User: The target is a DUF2185 domain-containing protein from Burkholderia.

Target sequence: MATREWPFPDPQNVAVIADKRILQGQDWIAYVSHDRDDGMWQFHANRTEPLNENDASVVSLKNVTDIDSTVFALSNLPVGWHAWRSSRNSEWKTAENKDC

Starting nanobody, numbered sequentially: QVQLVESGGGVVQPGRSLRLSCAASGSISSISAMGWYRQAPGKQRELVASIFIGIGSTNYADSVKGRFTISRDNSKNTMYLQMNSLKPEDTAVYYCYAKQLRQVTTLRLKLYNYWGQGTQVTVSS

Modelled complex:
Amino acid sequence: MATREWPFPDPQNVAVIADKRILQGQDWIAYVSHDRDDGMWQFHANRTEPLNENDASVVSLKNVTDIDSTVFALSNLPVGWHAWRSSRNSEWKTAENKDC
Amino acid sequence: QVQLVESGGGVVQPGRSLRLSCAASGSISSISAMGWYRQAPGKQRELVASIFIGIGSTNYADSVKGRFTISRDNSKNTMYLQMNSLKPEDTAVYYCYAKQLRQVTTLRLKLYNYWGQGTQVTVSS
């Protein structure tokens, strides 16, 4: 059985921020950022309300990819960019995050 | 601010055990992850073990799996690394670290990193 090669430049065990709704199986990954100032990856559900530190947890990047492998398509998302989509099955739209 | 103080390092023979401690103080109620890195002479720092506090999961480097155990005493704000079956390759300065999750804008969170000063572990016959 072939194993999937790890396509991110980041190690599998790097700490990332993930929305608790995603981690709890209550929602899907709708928004991803690759932050300019510290290189952090963030994975968020489809939220319209402001984020709060109680809405997210720190996990490994591997934890996130195990939950939703469609984020592998973002392995080349440059630092300072972000991605969004309208459903779990939609293609990612990406852009430079000018608000950083 | 978060302050971290390591203790428990020393010189031991191969096959023996050590237990490292990391005491956290300051603004500790918002810490979201803790763990240990090590750096051997002439080598890059490497992650040894971590605890992700929100989901309660632990992670280990392949080189220490089955030998090292990370744990946390919530009542004392202290994290431990139990190091069993020590090898000369485990010789390094061991650094405790903590990550604090904070809101920086309505749409952004950020992790802040804090480090201890390190404690030396030497495994030699």

Reply: Every structure and outcome here is a prediction, and none rests on a binding measurement.

User: What does T106I+L111F do in the nanobody's CDR3?

Reply: The modelled interaction gets weaker, so the starting design remains the reference. T106 makes a backbone hydrogen bond with target L51, and L111 rests against target M40 and V58. The variant has no reliable pose, and neither substitution can be blamed alone.

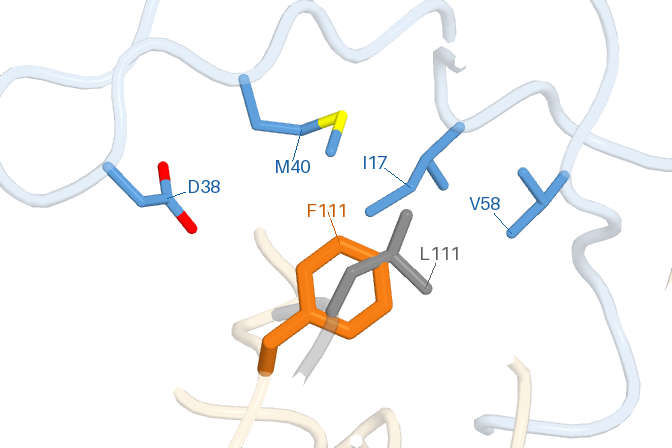
L111F near target I17, D38, M40 and V58, with the old side chain gray, the new one orange and target residues blue. The close-ups each come from a single predicted structure, whose polar contacts are dashed; the text goes by what most predictions agree on, which may be fewer bonds.

User: And V104S+T106G+L111K?

Reply: This strengthens the modelled interaction and becomes the reference. K111 keeps the contact with target M40 and forms salt bridges with the acidic D35, D37 and D38. S104 grazes target P50 and L51, where valine had no steady contact, while G106 gives up the bond to L51. Charge pairing plausibly helps, but the three substitutions share the credit.

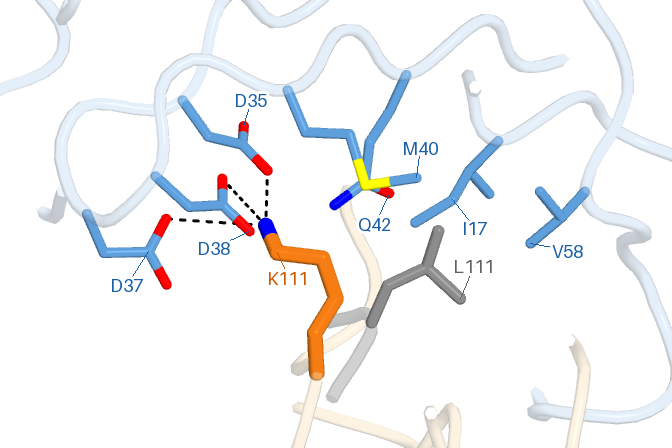
L111K with target D35, D37, D38 and M40.

User: What about F52I in CDR2?

Reply: The modelled interaction weakens. Binder F52 lies against target A15, V58 and V59, and with isoleucine no dependable pose emerges. A branched side chain probably covers this hydrophobic patch less well than a flat ring.

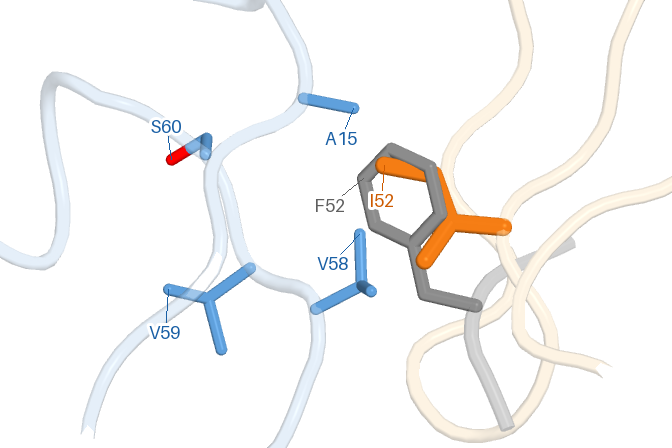
F52I beside target A15, V58, V59 and S60.

User: How does S104P+K111L compare?

Reply: The modelled interaction is about unchanged, and the reference stays. L111 trades the salt bridges for its original packing on target M40 and V58, and P104 makes no steady contact. Binder Q103 and R108 gain hydrogen bonds to target L51 and S33, which may compensate. Lysine at 111 therefore seems replaceable here.

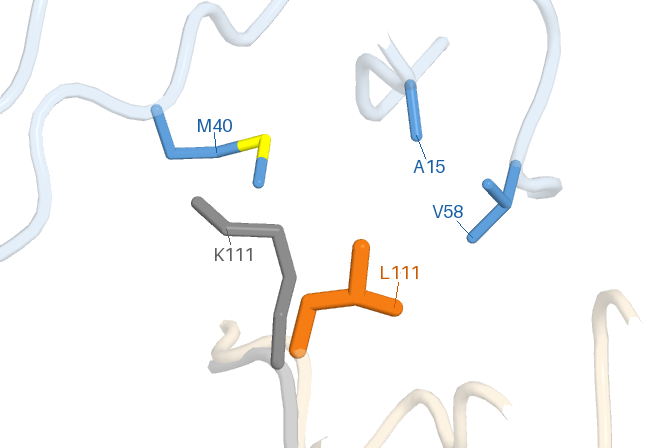
K111L near target A15, M40 and V58, with the old binder superposed on the new pose.

User: What happens with S30M+K99L+L109D?

Reply: The modelled interaction gets much weaker, with no trustworthy pose. In the reference, S30 in CDR1 touches target E53, K99 touches M40, and L109 nestles among H44, L51, N52 and E53. Putting aspartate in that snug site beside a glutamate is a plausible cause, though it is not tested alone.

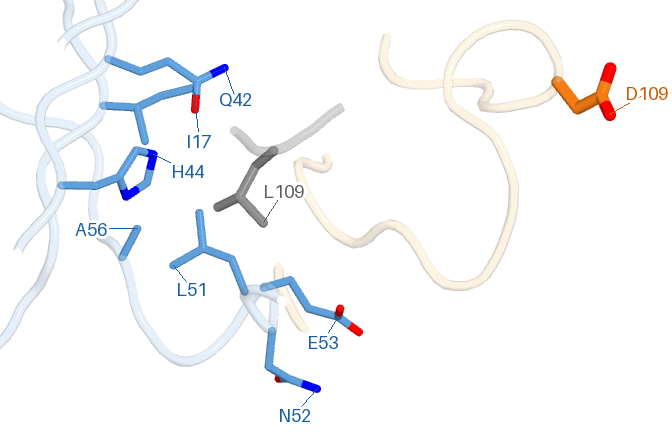
L109D among target H44, L51, N52 and E53, with the variant superposed on the earlier pose.

User: And L107R in CDR3?

Reply: A stronger modelled interaction makes this the new reference. Both leucine and arginine lie against target Y31. Arginine's flat, charged end can suit an aromatic ring while tolerating water, which may explain the gain, although no new hydrogen bond or salt bridge appears.

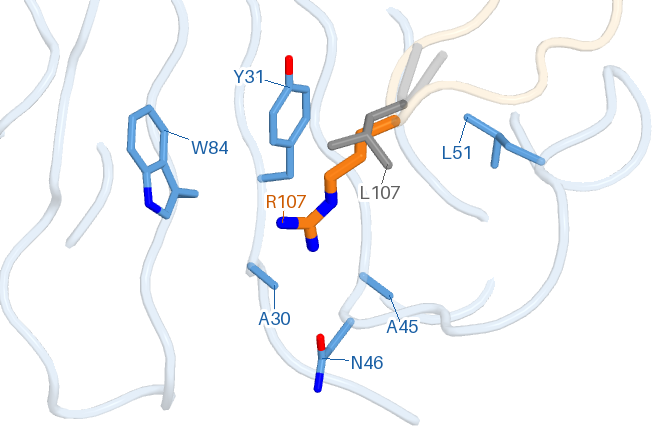
L107R near target Y31, N46 and W84.

User: What does K99L do by itself?

Reply: The modelled interaction gets stronger, and the substitution is kept. In the current reference, K99 forms a salt bridge with target D38; L99 instead packs against M40. Binder F52 also shifts from M40 toward target V59 and S60. Hydrophobic contact apparently serves this position better than an additional charge pair.

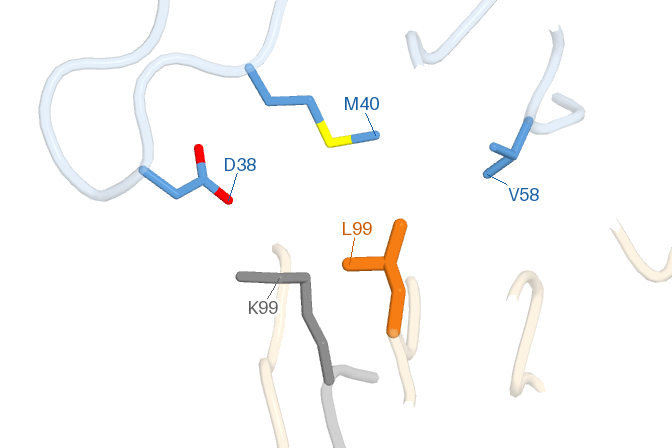
K99L with target D38, M40 and V58.

User: How about Q103G?

Reply: The modelled interaction holds about level, so Q103 stays. Glycine loses the packing against target N52 but keeps the backbone hydrogen bond to E53, and binder S104 gains a backbone bond with target L51. The main chain seems to do much of the work here.

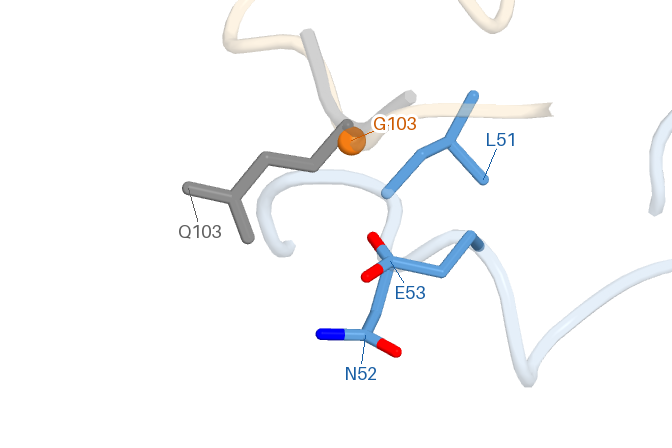
Q103G beside target L51, N52 and E53.

User: What comes of S104N+R107Q+R108A?

Reply: A much weaker modelled interaction results. R108 packs against target S33, D35 and C100 and forms a salt bridge with D35, whereas alanine only brushes its surroundings. Q107 still meets target Y31, and N104 hardly reaches the target. Losing R108 is the likeliest cause, but the other substitutions may contribute.

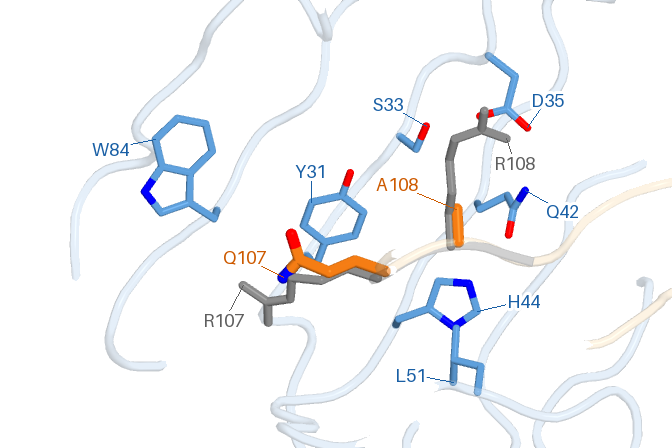
R108A and R107Q near target Y31, S33, D35 and Q42.

User: And F52L+Q103L+K111L?

Reply: The modelled interaction weakens sharply, leaving no credible pose. The substitutions remove the ring on the target's V58 patch, the glutamine against N52 and the lysine paired with the aspartates. This design cannot separate their effects.

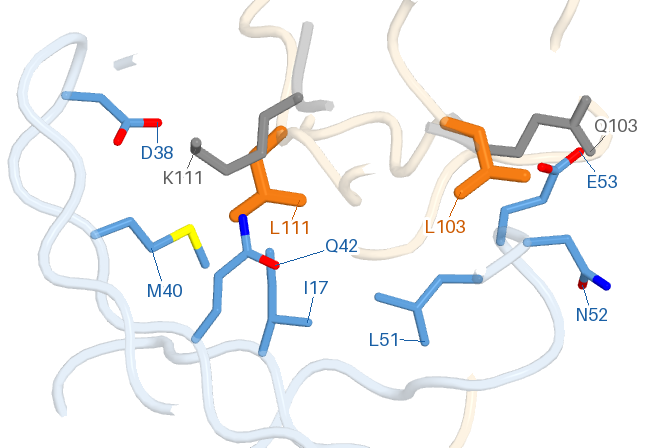
K111L and Q103L near target D38, M40, N52 and E53, with the variant superposed on the earlier pose.

User: What is the effect of S104E?

Reply: It weakens the modelled interaction. Serine and glutamate both merely graze target L51, while binder K111 loses its packing against target D35. The local contacts do not explain the decline; a longer side chain may suit this part of the loop less well.

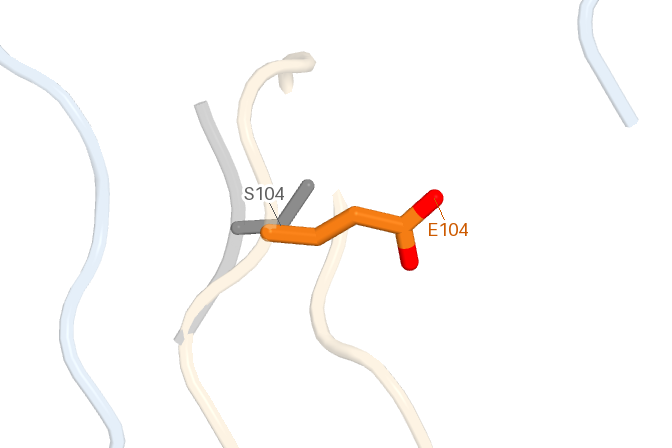
S104E, with no target residue close enough to be drawn.

User: How does S29F+Q103E fare?

Reply: The modelled interaction grows stronger, and both substitutions enter the reference. F29 in CDR1 just reaches target E53, where serine had no steady contact. E103 keeps glutamine's packing against target N52 and its backbone bond to E53, but brings like charges close together. These contacts do not explain the gain, and neither substitution is isolated.

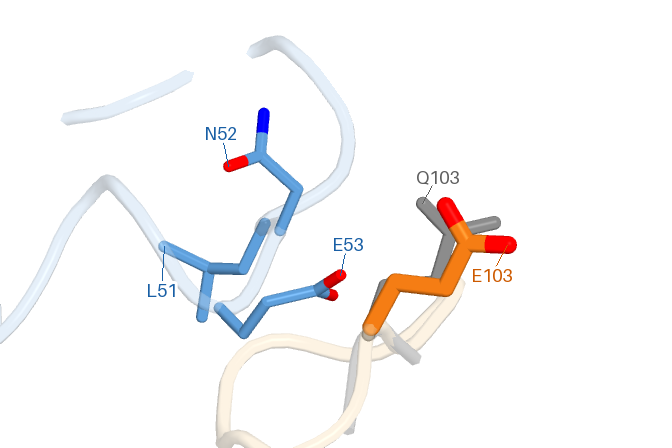
Q103E beside target L51, N52 and E53.

User: What about F52M?

Reply: The modelled interaction becomes much weaker. Methionine still touches target V58 and V59 but loses A15 and S60. A flexible chain probably cannot match the ring's broad, rigid face.

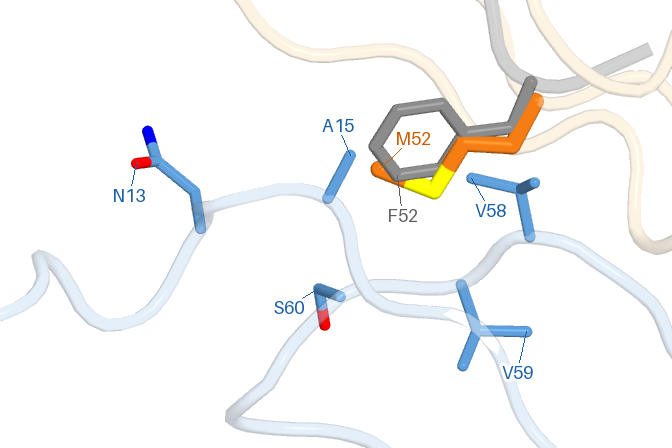
F52M with target A15, V58, V59 and S60.

User: And F52L alone?

Reply: This also leaves the modelled interaction far weaker. Leucine likewise keeps target V58 and V59 while losing A15 and S60. Together with isoleucine and methionine, it suggests that the site needs the ring's size and shape as well as hydrophobicity.

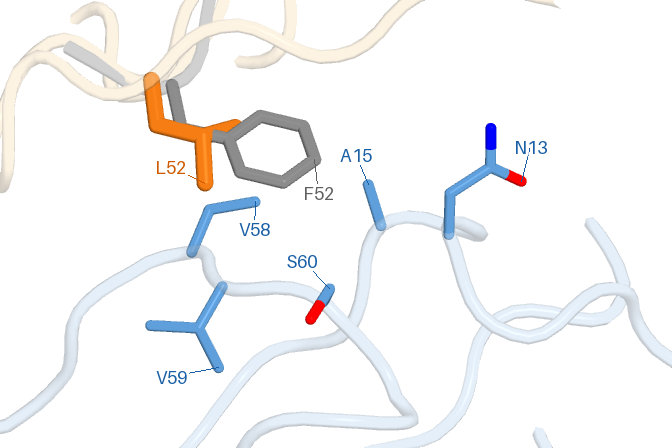
F52L with target A15, V58, V59 and S60.

User: What does F52M+I55E do?

Reply: It greatly weakens the modelled interaction. M52 touches only target V58, and E55, also in CDR2, swaps isoleucine's packing on target V59 for a hydrogen bond to S57. That bond does not make up for the missing ring. Since F52M alone is already costly, I55E's own effect is unclear.

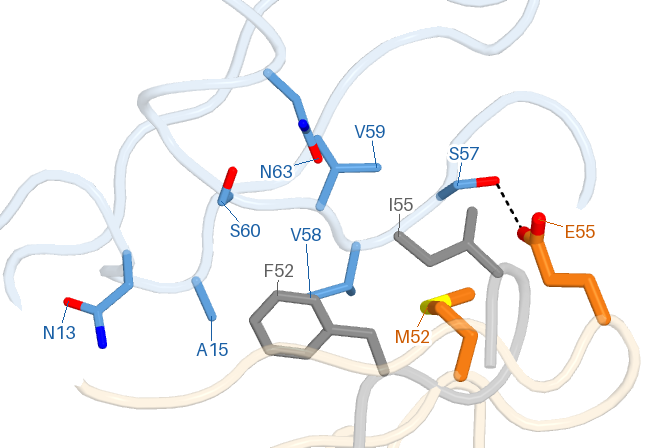
F52M and I55E near target S57, V58, V59 and S60.

User: How about S104Y?

Reply: The modelled interaction is weaker. In this reference, S104 makes a backbone hydrogen bond with target L51. Tyrosine loses it and only skims target D99, while binder R108 loses contact with target S33. As with glutamate, a larger side chain may unsettle the loop without gaining useful contact.

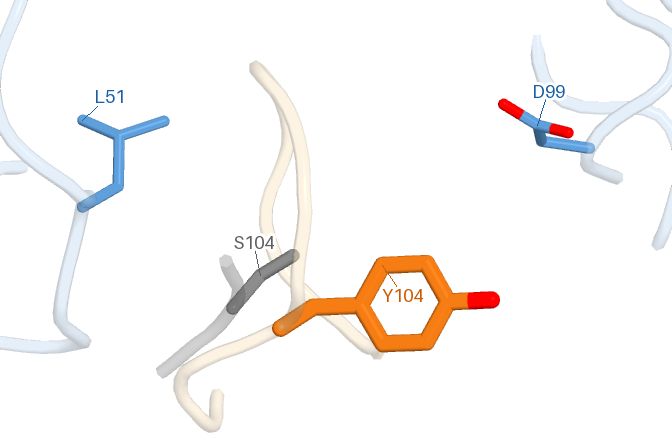
S104Y near target L51 and D99.

User: And E103L?

Reply: The modelled interaction gets far weaker. E103 lies against target N52 and bonds through its backbone to E53, but leucine yields no reliable pose. Since glutamine and glycine are tolerated in earlier designs, the problem is probably a branched, greasy side chain at a polar site, rather than the lost charge.

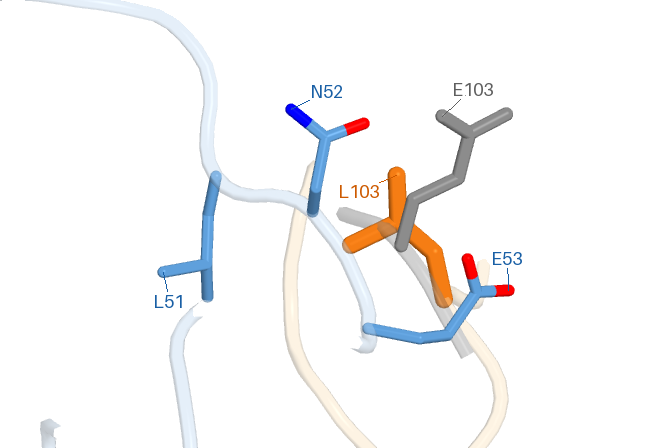
E103L beside target L51, N52 and E53.

User: Which design is best overall?

Reply: The reference carrying S29F+K99L+Q103E+V104S+T106G+L107R+L111K. Its modelled interaction is much stronger than the starting design's, and its interface is predicted with confidence.

Its sequence: QVQLVESGGGVVQPGRSLRLSCAASGSIFSISAMGWYRQAPGKQRELVASIFIGIGSTNYADSVKGRFTISRDNSKNTMYLQMNSLKPEDTAVYYCYALQLRESTGRRLKKYNYWGQGTQVTVSS

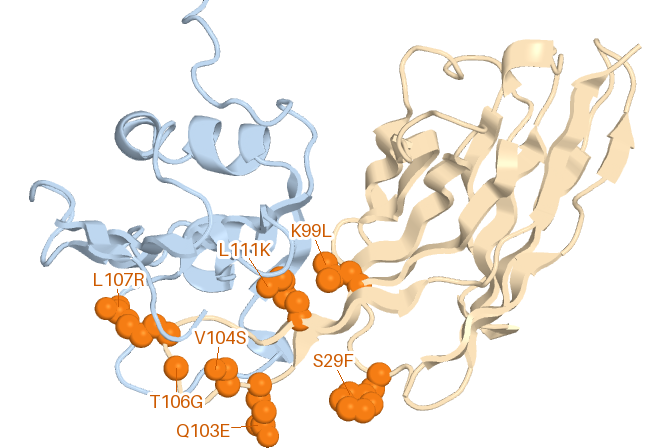
The whole final complex, with the target pale blue, the binder pale orange and side chains that differ from the start as orange spheres.

User: What does this target want from a binder?

Reply: The predictions most clearly favor phenylalanine at binder position 52, covering target A15, V58, V59 and S60. They also favor leucine at 99 against target M40 and arginine at 107 against Y31. Binder R108 and K111 pair with the target's aspartate patch, and L109 fits among H44, L51 and N52. Those three are changed only in combinations, so their individual value is less certain, and leucine at 111 is tolerated alongside P104.

Binder positions 103 and 104 make backbone bonds to target E53 and L51. The predictions favor a polar residue or glycine at 103 and a small residue at 104. They argue against isoleucine, leucine or methionine at 52, leucine at 103, and glutamate or tyrosine at 104, and more tentatively against alanine at 108 or aspartate at 109.